A binder for this site on large ribosomal subunit protein uL24 has to hold on to a largely polar surface. Its strands and loops present glutamates, glutamines, glycines and exposed backbone, with only a few hydrophobic side chains. Water already satisfies such polar groups, so a binder must replace the hydrogen bonds it displaces.

Target sequence: MTKLHLKKGDSVQVIAGEYKGEQGKVLEVFPAKSRAIVEGVNVVTKHVKPSAANPQGGITEEEVPIHISNLMVLDPKSGEPTRIGRRVNDEGKIERYSKTSGEVLK

Starting design, a helical minibinder of 75 residues: SRYLDRLIRLAERARRNPERAPFVFRNIIRQLRMKGRSERVIRELERIMERNPRDPRRAMREIEEFLRELMRREQ

Predicted starting complex, target first:
């Protein structure tokens, strides 16, 4: 089983490629393809012609999935990219934490 | 500050790809808010975009200049 470093709801930064430096929240993860949709990142525009379903038409925006190798989780304290660790919490469950600050990632 | 350097680079890159300026601007604003910058700083950047509605390259250049000045004041 492939263990992904990202989860829905994580704040991340793009660390490589055309969108390097952009940040956003993970909206959805596609484990089988190792991709994620990140709010406000890798956004494309489409020109939608007027139609019965959309009489106004116009320009729409859509986040396109990005490969998770281009993403790092943000440290909750500093807001900067961090590596994550895993440890057992007081309830005996494995939790993720930021190696930079030690803060727990939910 | 390191994050201001990152934002400056985003604005610089957007000058070379002005079709992305609206998306880059929104991302810059999001990051500034996450870092606790005042709404006054946010409004200054919004005014830059508002006064350059058809010139995204100029808008991104002015944003870059504003961010560099902001960084200088922190040092």
């Amino acid at each position: 089983m492939t263990k992904l470093h990202l989860k829905k709801g994580d704040s991340v930064q793009v660390i490589a490629g055309e969108y390097k430096g952009e940040q956003g929240k993970v909206l959805e993860v596609f484990p089988a393809k190792s991709r994620a949709i990140v709010e406000g990142v890798n956004v494309v525009t489409k020109h939608v012609k007027p139609s019965a379903a959309n009489p106004q038409g116009g320009i729409t925006e859509e986040e396109v999935p990005i490969h998770i190798s281009n993403l790092m989780v943000l440290d909750p304290k500093s807001g900067e990219p961090t590596r994550i660790g895993r440890r057992v919490n007081d309830e005996g469950k494995i939790e993720r934490y930021s190696k930079t600050s030690g803060e727990v990632l939910k | 500050s390191r994050y201001l350097d990152r934002l400056i680079r985003l604005a610089e890159r957007a000058r070379r790809n002005p079709e992305r300026a609206p998306f880059v601007f929104r991302n810059i604003i999001r990051q500034l808010r996450m870092k606790g910058r005042s709404e006054r700083v946010i409004r200054e950047l919004e005014r830059i975009m508002e006064r350059n509605p058809r010139d995204p390259r100029r808008a991104m250049r002015e944003i870059e200049e504003f961010l560099r000045e902001l960084m200088r004041r922190e040092q």

All structures and binding effects described here come from calculation, not experiment. Each mutant is made from the best design so far and compared with it, and its swaps are carried forward only where stated. Residues belong to the binder unless assigned to the target.

## Mutant 1

The swaps are p.Arg6Ile, p.Leu10Asn, p.Asn17Gln and p.Arg20Glu. In helix 1, Arg6 hydrogen-bonds to target Gln13 and pairs with target Glu80, and both it and Leu10 rest on target Gly21. Loop residue Asn17 hydrogen-bonds to target Glu18, while Arg20 in helix 2 lies against target Tyr19 and pairs with target Glu22. The mutant is predicted to bind far more weakly. No reliable complex emerges, plausibly because two salt bridges are removed and Glu20 would face another acid.

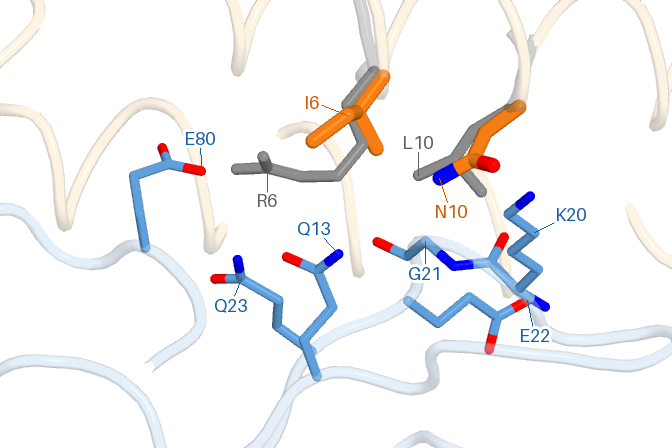
The swaps p.Arg6Ile and p.Leu10Asn on the earlier pose near target Gln13, Gly21 and Glu80, with old side chains gray, new ones orange and target residues blue. These views use one predicted model apiece and draw its polar contacts as dashes; the discussion ignores those that don't recur across predictions.

## Mutant 2

Here p.Arg6Tyr and p.Asn17Asp replace the partners of target Gln13, Glu80 and Glu18, and p.Arg30Leu replaces a residue that grazes target Gln23, Gly24 and Glu39. Predicted affinity decreases sharply, leaving the binder's placement uncertain. Tyrosine lacks arginine's charge, and aspartate may repel target Glu18.

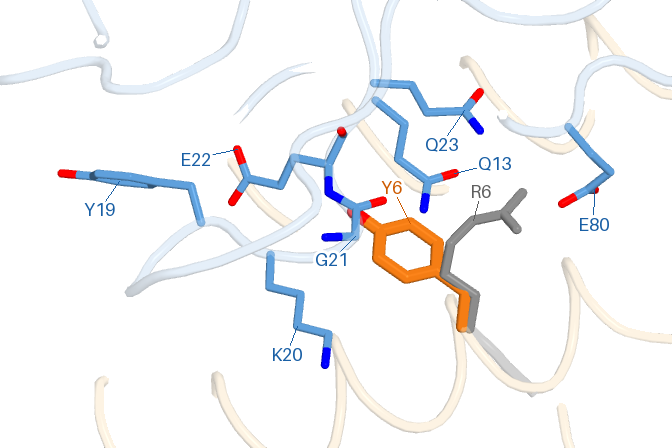
The swap p.Arg6Tyr on the earlier pose, near target Gln13 and Glu80.

## Mutant 3

This mutant combines p.Arg13Asn, p.Arg20Lys and p.Met34Ile. Arg13 hydrogen-bonds to the backbone of target Lys20, Arg20 engages target Tyr19 and Glu22, and Met34 brushes target Gln23 and Leu74. The calculation strongly disfavors the combination and gives no dependable contacts. Asparagine may be too short to reach the backbone, while lysine keeps the charge but not arginine's flat guanidinium group.

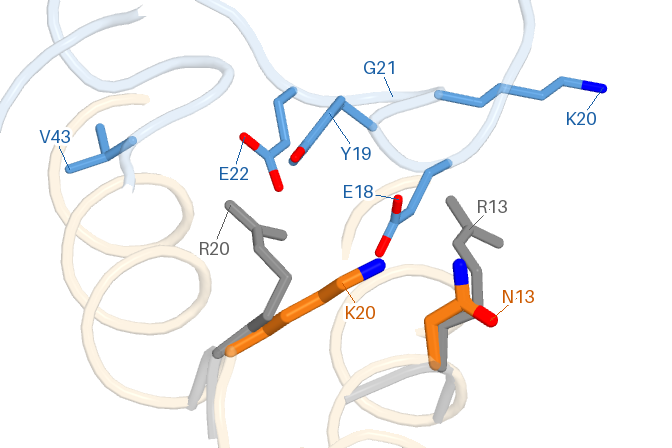
The swaps p.Arg20Lys and p.Arg13Asn on the earlier pose, near target Tyr19, Lys20 and Glu22.

## Mutant 4

Helix 2 receives p.Arg20Tyr, p.Phe23Tyr and p.Lys35Phe. Arg20 pairs with target Glu22, and Phe23 covers target Val43, Thr45 and Glu61. Lys35 bonds to the backbone of target Ser78 and pairs with target Glu80. The set is predicted to be highly deleterious. No clear binding mode remains, perhaps because neutral rings cannot replace either salt bridge.

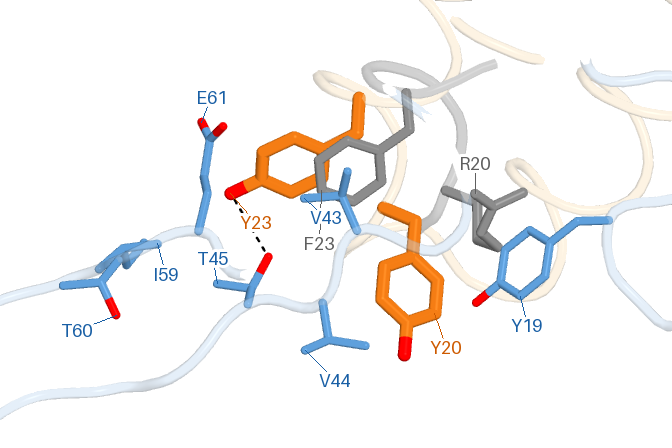
The swaps p.Phe23Tyr and p.Arg20Tyr with target Tyr19, Val43, Thr45 and Glu61.

## Mutant 5

The swaps p.Arg6Tyr and p.Lys35Glu alter both partners of target Glu80, while p.Val24Ile and p.Arg30Lys alter marginal contacts around target Glu22 and Gln23. Modelled binding is much weaker, with no settled geometry. A likely cause is that target Glu80 loses two cations and gains an acidic neighbour.

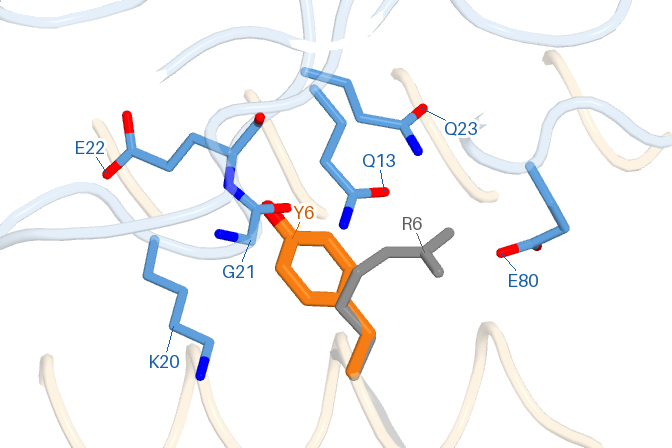
The swap p.Arg6Tyr on the earlier pose, beside target Gln13, Gly21 and Glu80.

## Mutant 6

Next come p.Asn27Arg and p.Lys35Asn. Asn27 sits against target Glu22 and hydrogen-bonds to the backbone of target Gln23, while Lys35 reaches target Ser78 and Glu80. Predicted affinity falls steeply, and the binder cannot be placed reliably. Arginine may be too long for the close backbone contact, and asparagine cannot form the salt bridge.

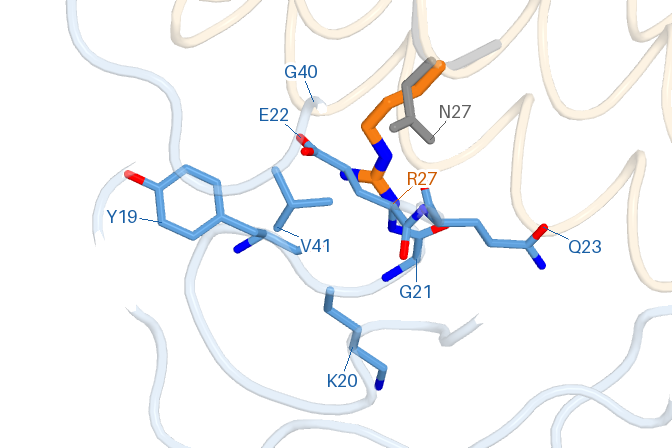
The swap p.Asn27Arg on the earlier pose, near target Glu22 and Gln23.

## Mutant 7

The swaps p.Arg20Tyr, p.Arg26Ile and p.Lys35Arg change the salt-bridge partners of target Glu22, Glu61 and Glu80, respectively. This mutant is heavily disfavored by the calculation. Its interface is undefined, but only position 35 of the three stays charged, which suggests a poorer match to the acidic surface.

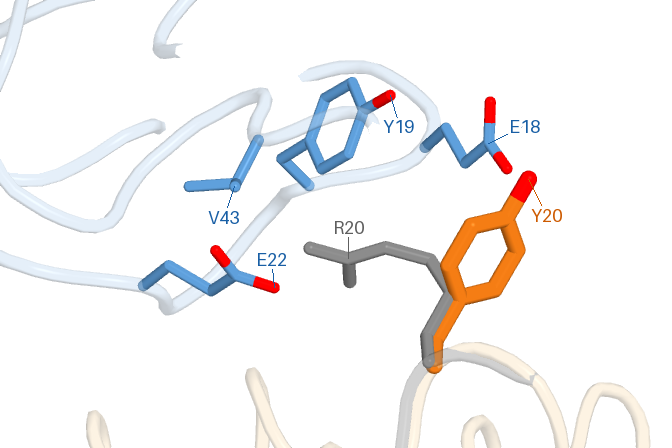
The swap p.Arg20Tyr on the earlier pose, near target Tyr19 and Glu22.

## Mutant 8

Here p.Arg6Glu and p.Lys35Val replace the cations at target Glu80, p.Leu10Ile changes the cover over target Gly21, and p.Phe23Glu replaces the ring on target Val43, Thr45 and Glu61. Far weaker binding is predicted, without a trustworthy complex. The new carboxylates would probably be repelled by target Glu80 and Glu61.

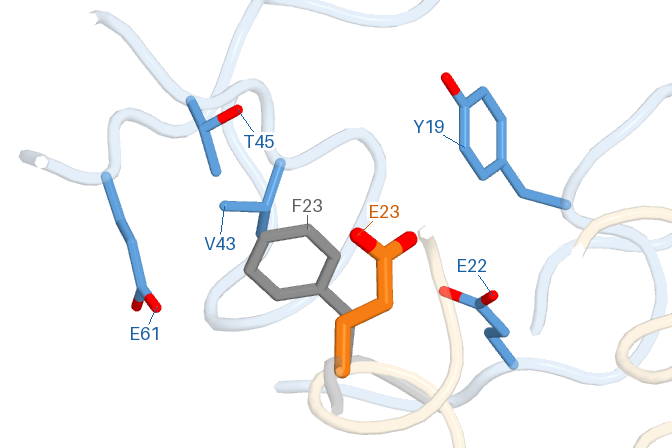
The swap p.Phe23Glu on the earlier pose, near target Val43, Thr45 and Glu61.

## Mutant 9

The swap p.Arg13Lys changes the donor to the backbone of target Lys20, and p.Phe23His changes the ring on target Val43, Thr45 and Glu61. The mutant is predicted to bind more tightly and becomes the best design so far. Lys13 hydrogen-bonds to the backbone of both target Glu18 and Lys20, while His23 keeps the packing against target Val43. The added backbone bond may secure the target loop, and a smaller, polar ring may suit a patch bordered by an acid. Neither swap is tested alone.

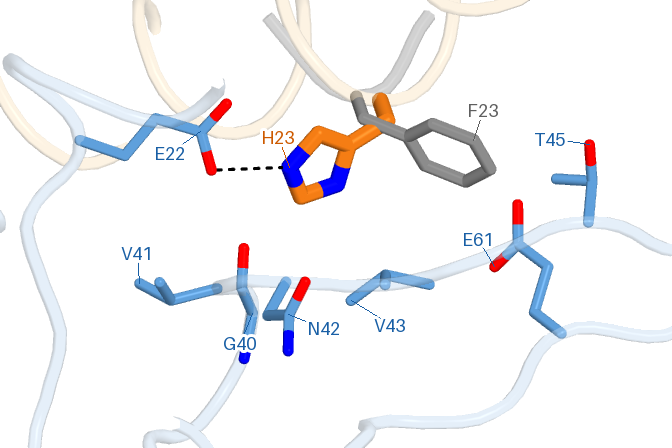
The swap p.Phe23His with target Val43, Thr45 and Glu61.

## Mutant 10

This mutant carries p.Asn17Lys, p.Val24Ile and p.Pro53Arg. Asn17 now only skims target Glu18, Val24 skims target Glu22, and Pro53 has no persistent target contact. Predicted affinity increases, and all three swaps are carried forward. Lys17 forms a salt bridge with target Glu18, whereas Ile24 stays marginal and Arg53 finds no lasting partner. A long cation reaching an exposed acid is the likeliest explanation, although the other swaps may contribute.

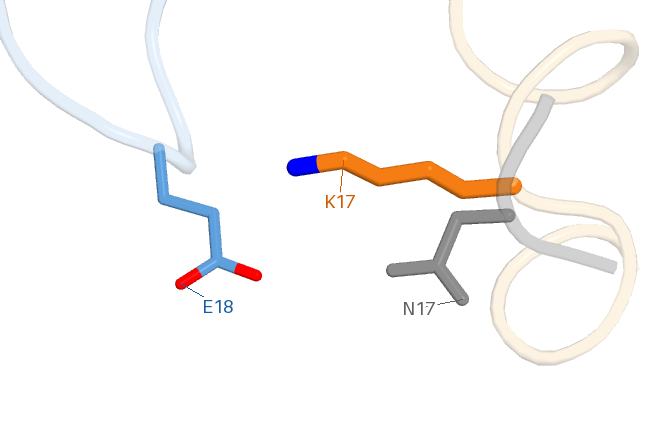
The swap p.Asn17Lys with target Glu18.

## Mutant 11

With p.Arg6Met, p.Arg20Glu and p.Arg26Met, the arginines paired with target Glu80, Glu22 and Glu61 are replaced. The change is predicted to be severely deleterious, and no convincing complex forms. Methionine offers length without charge, so lost attraction probably compounds repulsion from the new Glu20.

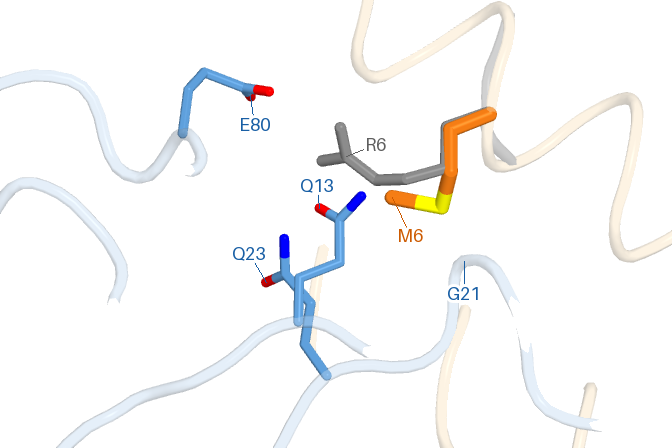
The swap p.Arg6Met on the earlier pose, near target Gln13 and Glu80.

## Mutant 12

The swaps p.Arg6His and p.Leu10Asn alter the pair over target Gly21, p.His23Asn the ring on target Val43, and p.Asn27Thr the link to the backbone of target Gln23. Computed affinity decreases greatly. The new contacts are uncertain, but these mostly shorter side chains may fail to reach their partners.

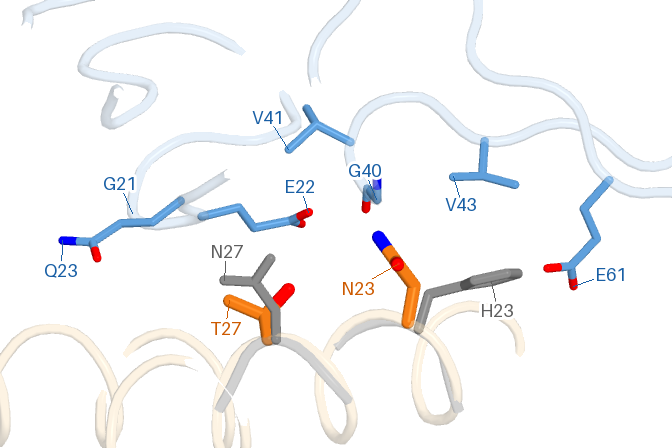
The swaps p.Asn27Thr and p.His23Asn on the earlier pose, near target Glu22, Gln23 and Val43.

## Mutant 13

Rings enter through p.Leu10Tyr and p.Arg20His, where leucine touches target Gly21 and arginine engages target Tyr19 and Glu22. The calculation strongly disfavors the pair and leaves the pose unresolved. Tyrosine may crowd the target backbone, and histidine, short and mostly neutral, is an unlikely substitute in the salt bridge.

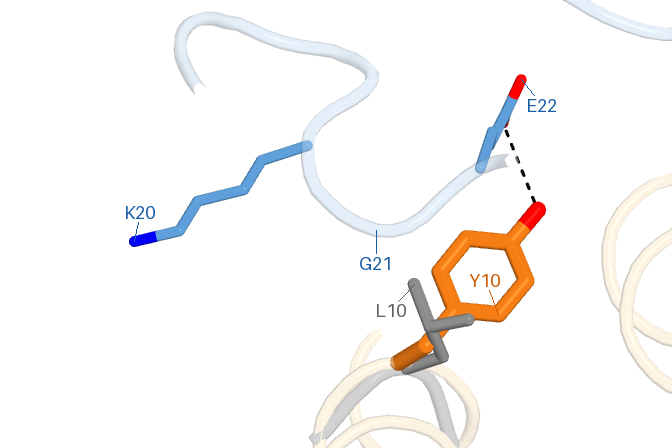
The swap p.Leu10Tyr with target Lys20, Gly21 and Glu22.

## Mutant 14

Here p.Arg30Trp accompanies p.Glu46Asp, p.Ile63Val and p.Arg68Ile. In the best design so far, Arg30 lies against target Glu39 and forms a salt bridge with it. The other three, in helices 3 and 4, make no stable target contact. The set is predicted to be beneficial and is carried forward whole. Trp30 gives up the salt bridge and lies on target Gln23 and Gly24, while the others remain outside the interface. Glycine leaves the strand's backbone open, which may suit a broad indole ring, though effects of the other swaps on the fold cannot be excluded.

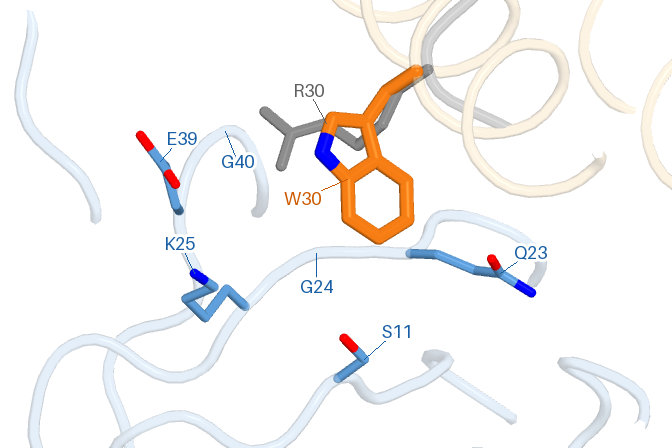
The swap p.Arg30Trp with target Gln23, Gly24 and Glu39.

## Mutant 15

The swaps p.Arg6Phe and p.Leu10Gln change both residues resting on target Gly21, including the arginine that bonds to target Gln13 and Glu80. The mutant is predicted to bind much more weakly, with no well-defined interface. Phenylalanine cannot supply those polar bonds, and glutamine may be costlier to bury than leucine.

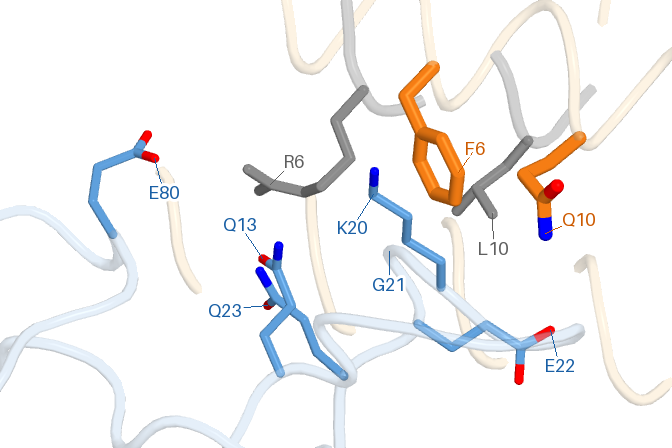
The swaps p.Arg6Phe and p.Leu10Gln with target Gln13, Gly21 and Glu80.

## Mutant 16

This mutant pairs p.Leu10Phe, over target Gly21, with p.Arg26His, at an arginine that now only brushes target Glu61. Predicted affinity drops by a wide margin. Phe10 contacts target Gly21 and Glu22, His26 has no steady partner, and Lys35 gains packing against target Glu80. However, Arg6 loses its hydrogen bond and packing with target Gln13, and Lys13 loses its bond to the backbone of target Lys20. The larger ring may displace helix 1, gaining contact at its neighbours' expense.

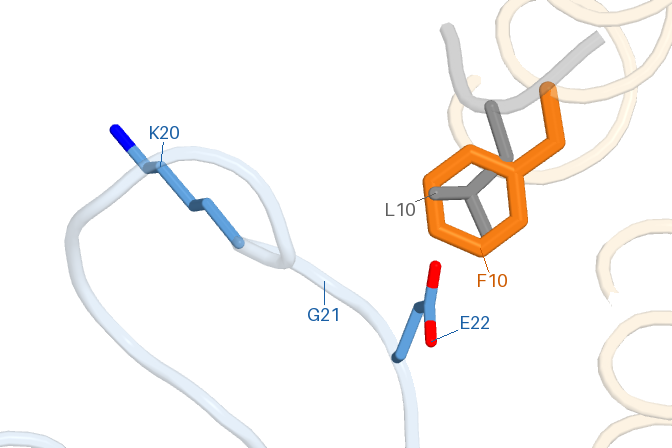
The swap p.Leu10Phe with target Lys20, Gly21 and Glu22.

## Mutant 17

The swaps are p.Asp5Asn, p.Phe25Lys, p.Trp30Phe and p.Ala59Gly. Of the old residues, only Trp30 has steady contacts, with target Gln23 and Gly24. The mutant is predicted to bind more weakly. Phe30 keeps the same partners, but Arg6 loses its hydrogen bond to target Gln13, which the local contacts do not explain. The smaller ring may cover less surface, or Lys25 and Gly59 may loosen the fold.

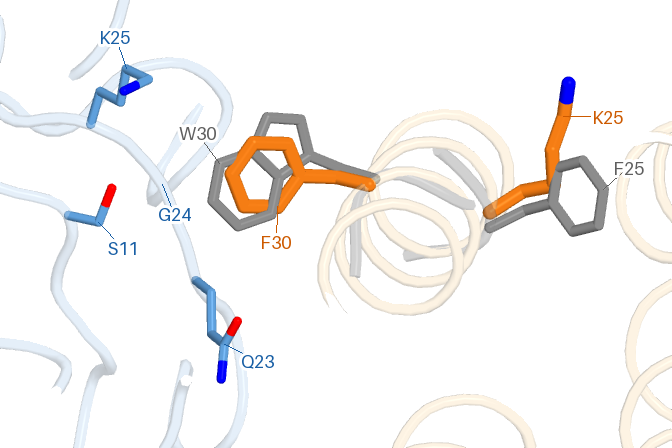
The swaps p.Trp30Phe and p.Phe25Lys, with target Gln23 and Gly24.

## Mutant 18

Here p.Arg6Lys replaces the partner of target Gln13 and Glu80, p.Leu10Thr that of target Gly21, and p.Lys17Pro that of target Glu18. Together they are predicted to be strongly deleterious, and no credible pose results. Proline removes a salt bridge and constrains the loop, while lysine may not span two partners as arginine does.

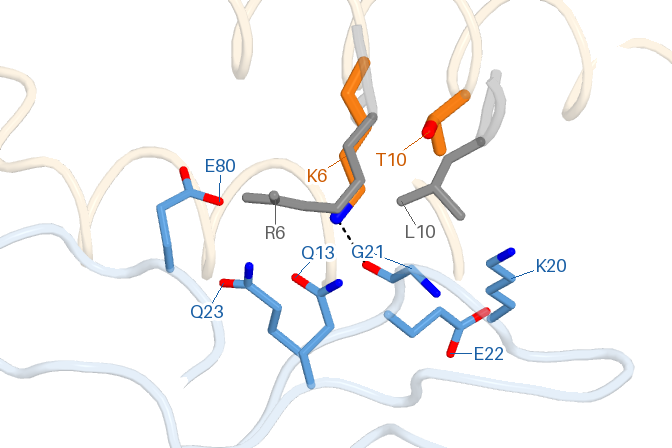
The swaps p.Arg6Lys and p.Leu10Thr with target Gln13, Gly21 and Glu80.

## Mutant 19

This mutant carries p.Arg6Ala, p.Lys13Leu, p.Lys17Leu and p.Arg26Gln. Arg6 bonds to target Gln13 and Glu80, Lys13 to the backbone of target Glu18 and Lys20, and Lys17 to the side chain of target Glu18. Arg26 grazes target Glu61. Modelled affinity decreases steeply, and the complex is poorly defined. Alanine and leucine side chains cannot donate hydrogen bonds, so helix 1 and its loop probably lose their polar anchors.

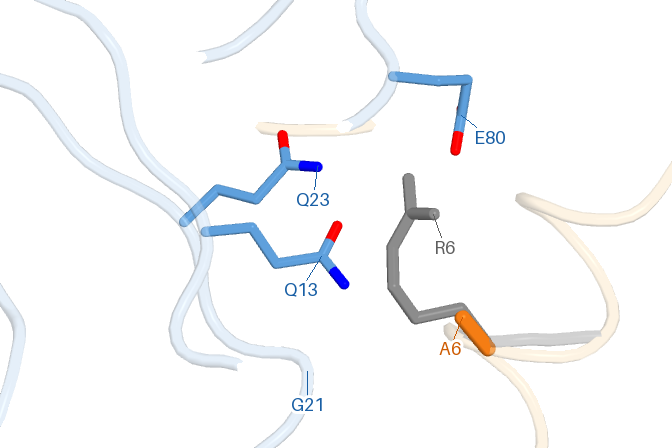
The swap p.Arg6Ala on the earlier pose, near target Gln13 and Glu80.

## What the predictions favor

The best design overall is mutant 14, which has a confidently modelled interface and is predicted to bind far more tightly than the starting design. It carries p.Arg13Lys, p.Asn17Lys, p.Phe23His, p.Val24Ile, p.Arg30Trp, p.Glu46Asp, p.Pro53Arg, p.Ile63Val and p.Arg68Ile.

Final sequence: SRYLDRLIRLAEKARRKPERAPHIFRNIIWQLRMKGRSERVIRELDRIMERNRRDPRRAMREVEEFLIELMRREQ

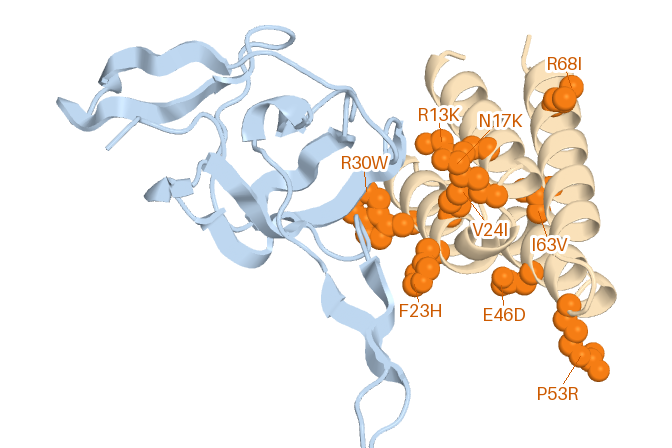
The final complex, with the target pale blue, the binder pale orange and side chains that differ from the start as orange spheres.

The predictions favor cations facing the target's acids: Arg6 and Lys35 at target Glu80, Lys17 at target Glu18, and Arg20 at target Glu22. The two arginines also lie against target Gln13 and Tyr19, respectively. Exposed backbone is met by hydrogen-bonding side chains, with Lys13 at target Glu18 and Lys20, Asn27 at target Gln23, and Gln31, which is never varied, at target Gly21.

Between these polar anchors, the favored packing groups are a medium-sized aliphatic Leu10 over target Gly21 and a broad aromatic Trp30 over target Gln23 and Gly24. A small polar ring, His23, rests on target Val43 and in the final model also hydrogen-bonds to target Glu61.

Every mutant that alters Arg6, Leu10, Arg20, Asn27 or Lys35 is strongly disfavored, even when the swap is conservative, though each carries other swaps that may share the blame. The predictions therefore favor keeping these residues, and avoiding acids opposite the target's glutamates, neutral replacements for the final design's paired cations, and bulky rings at position 10.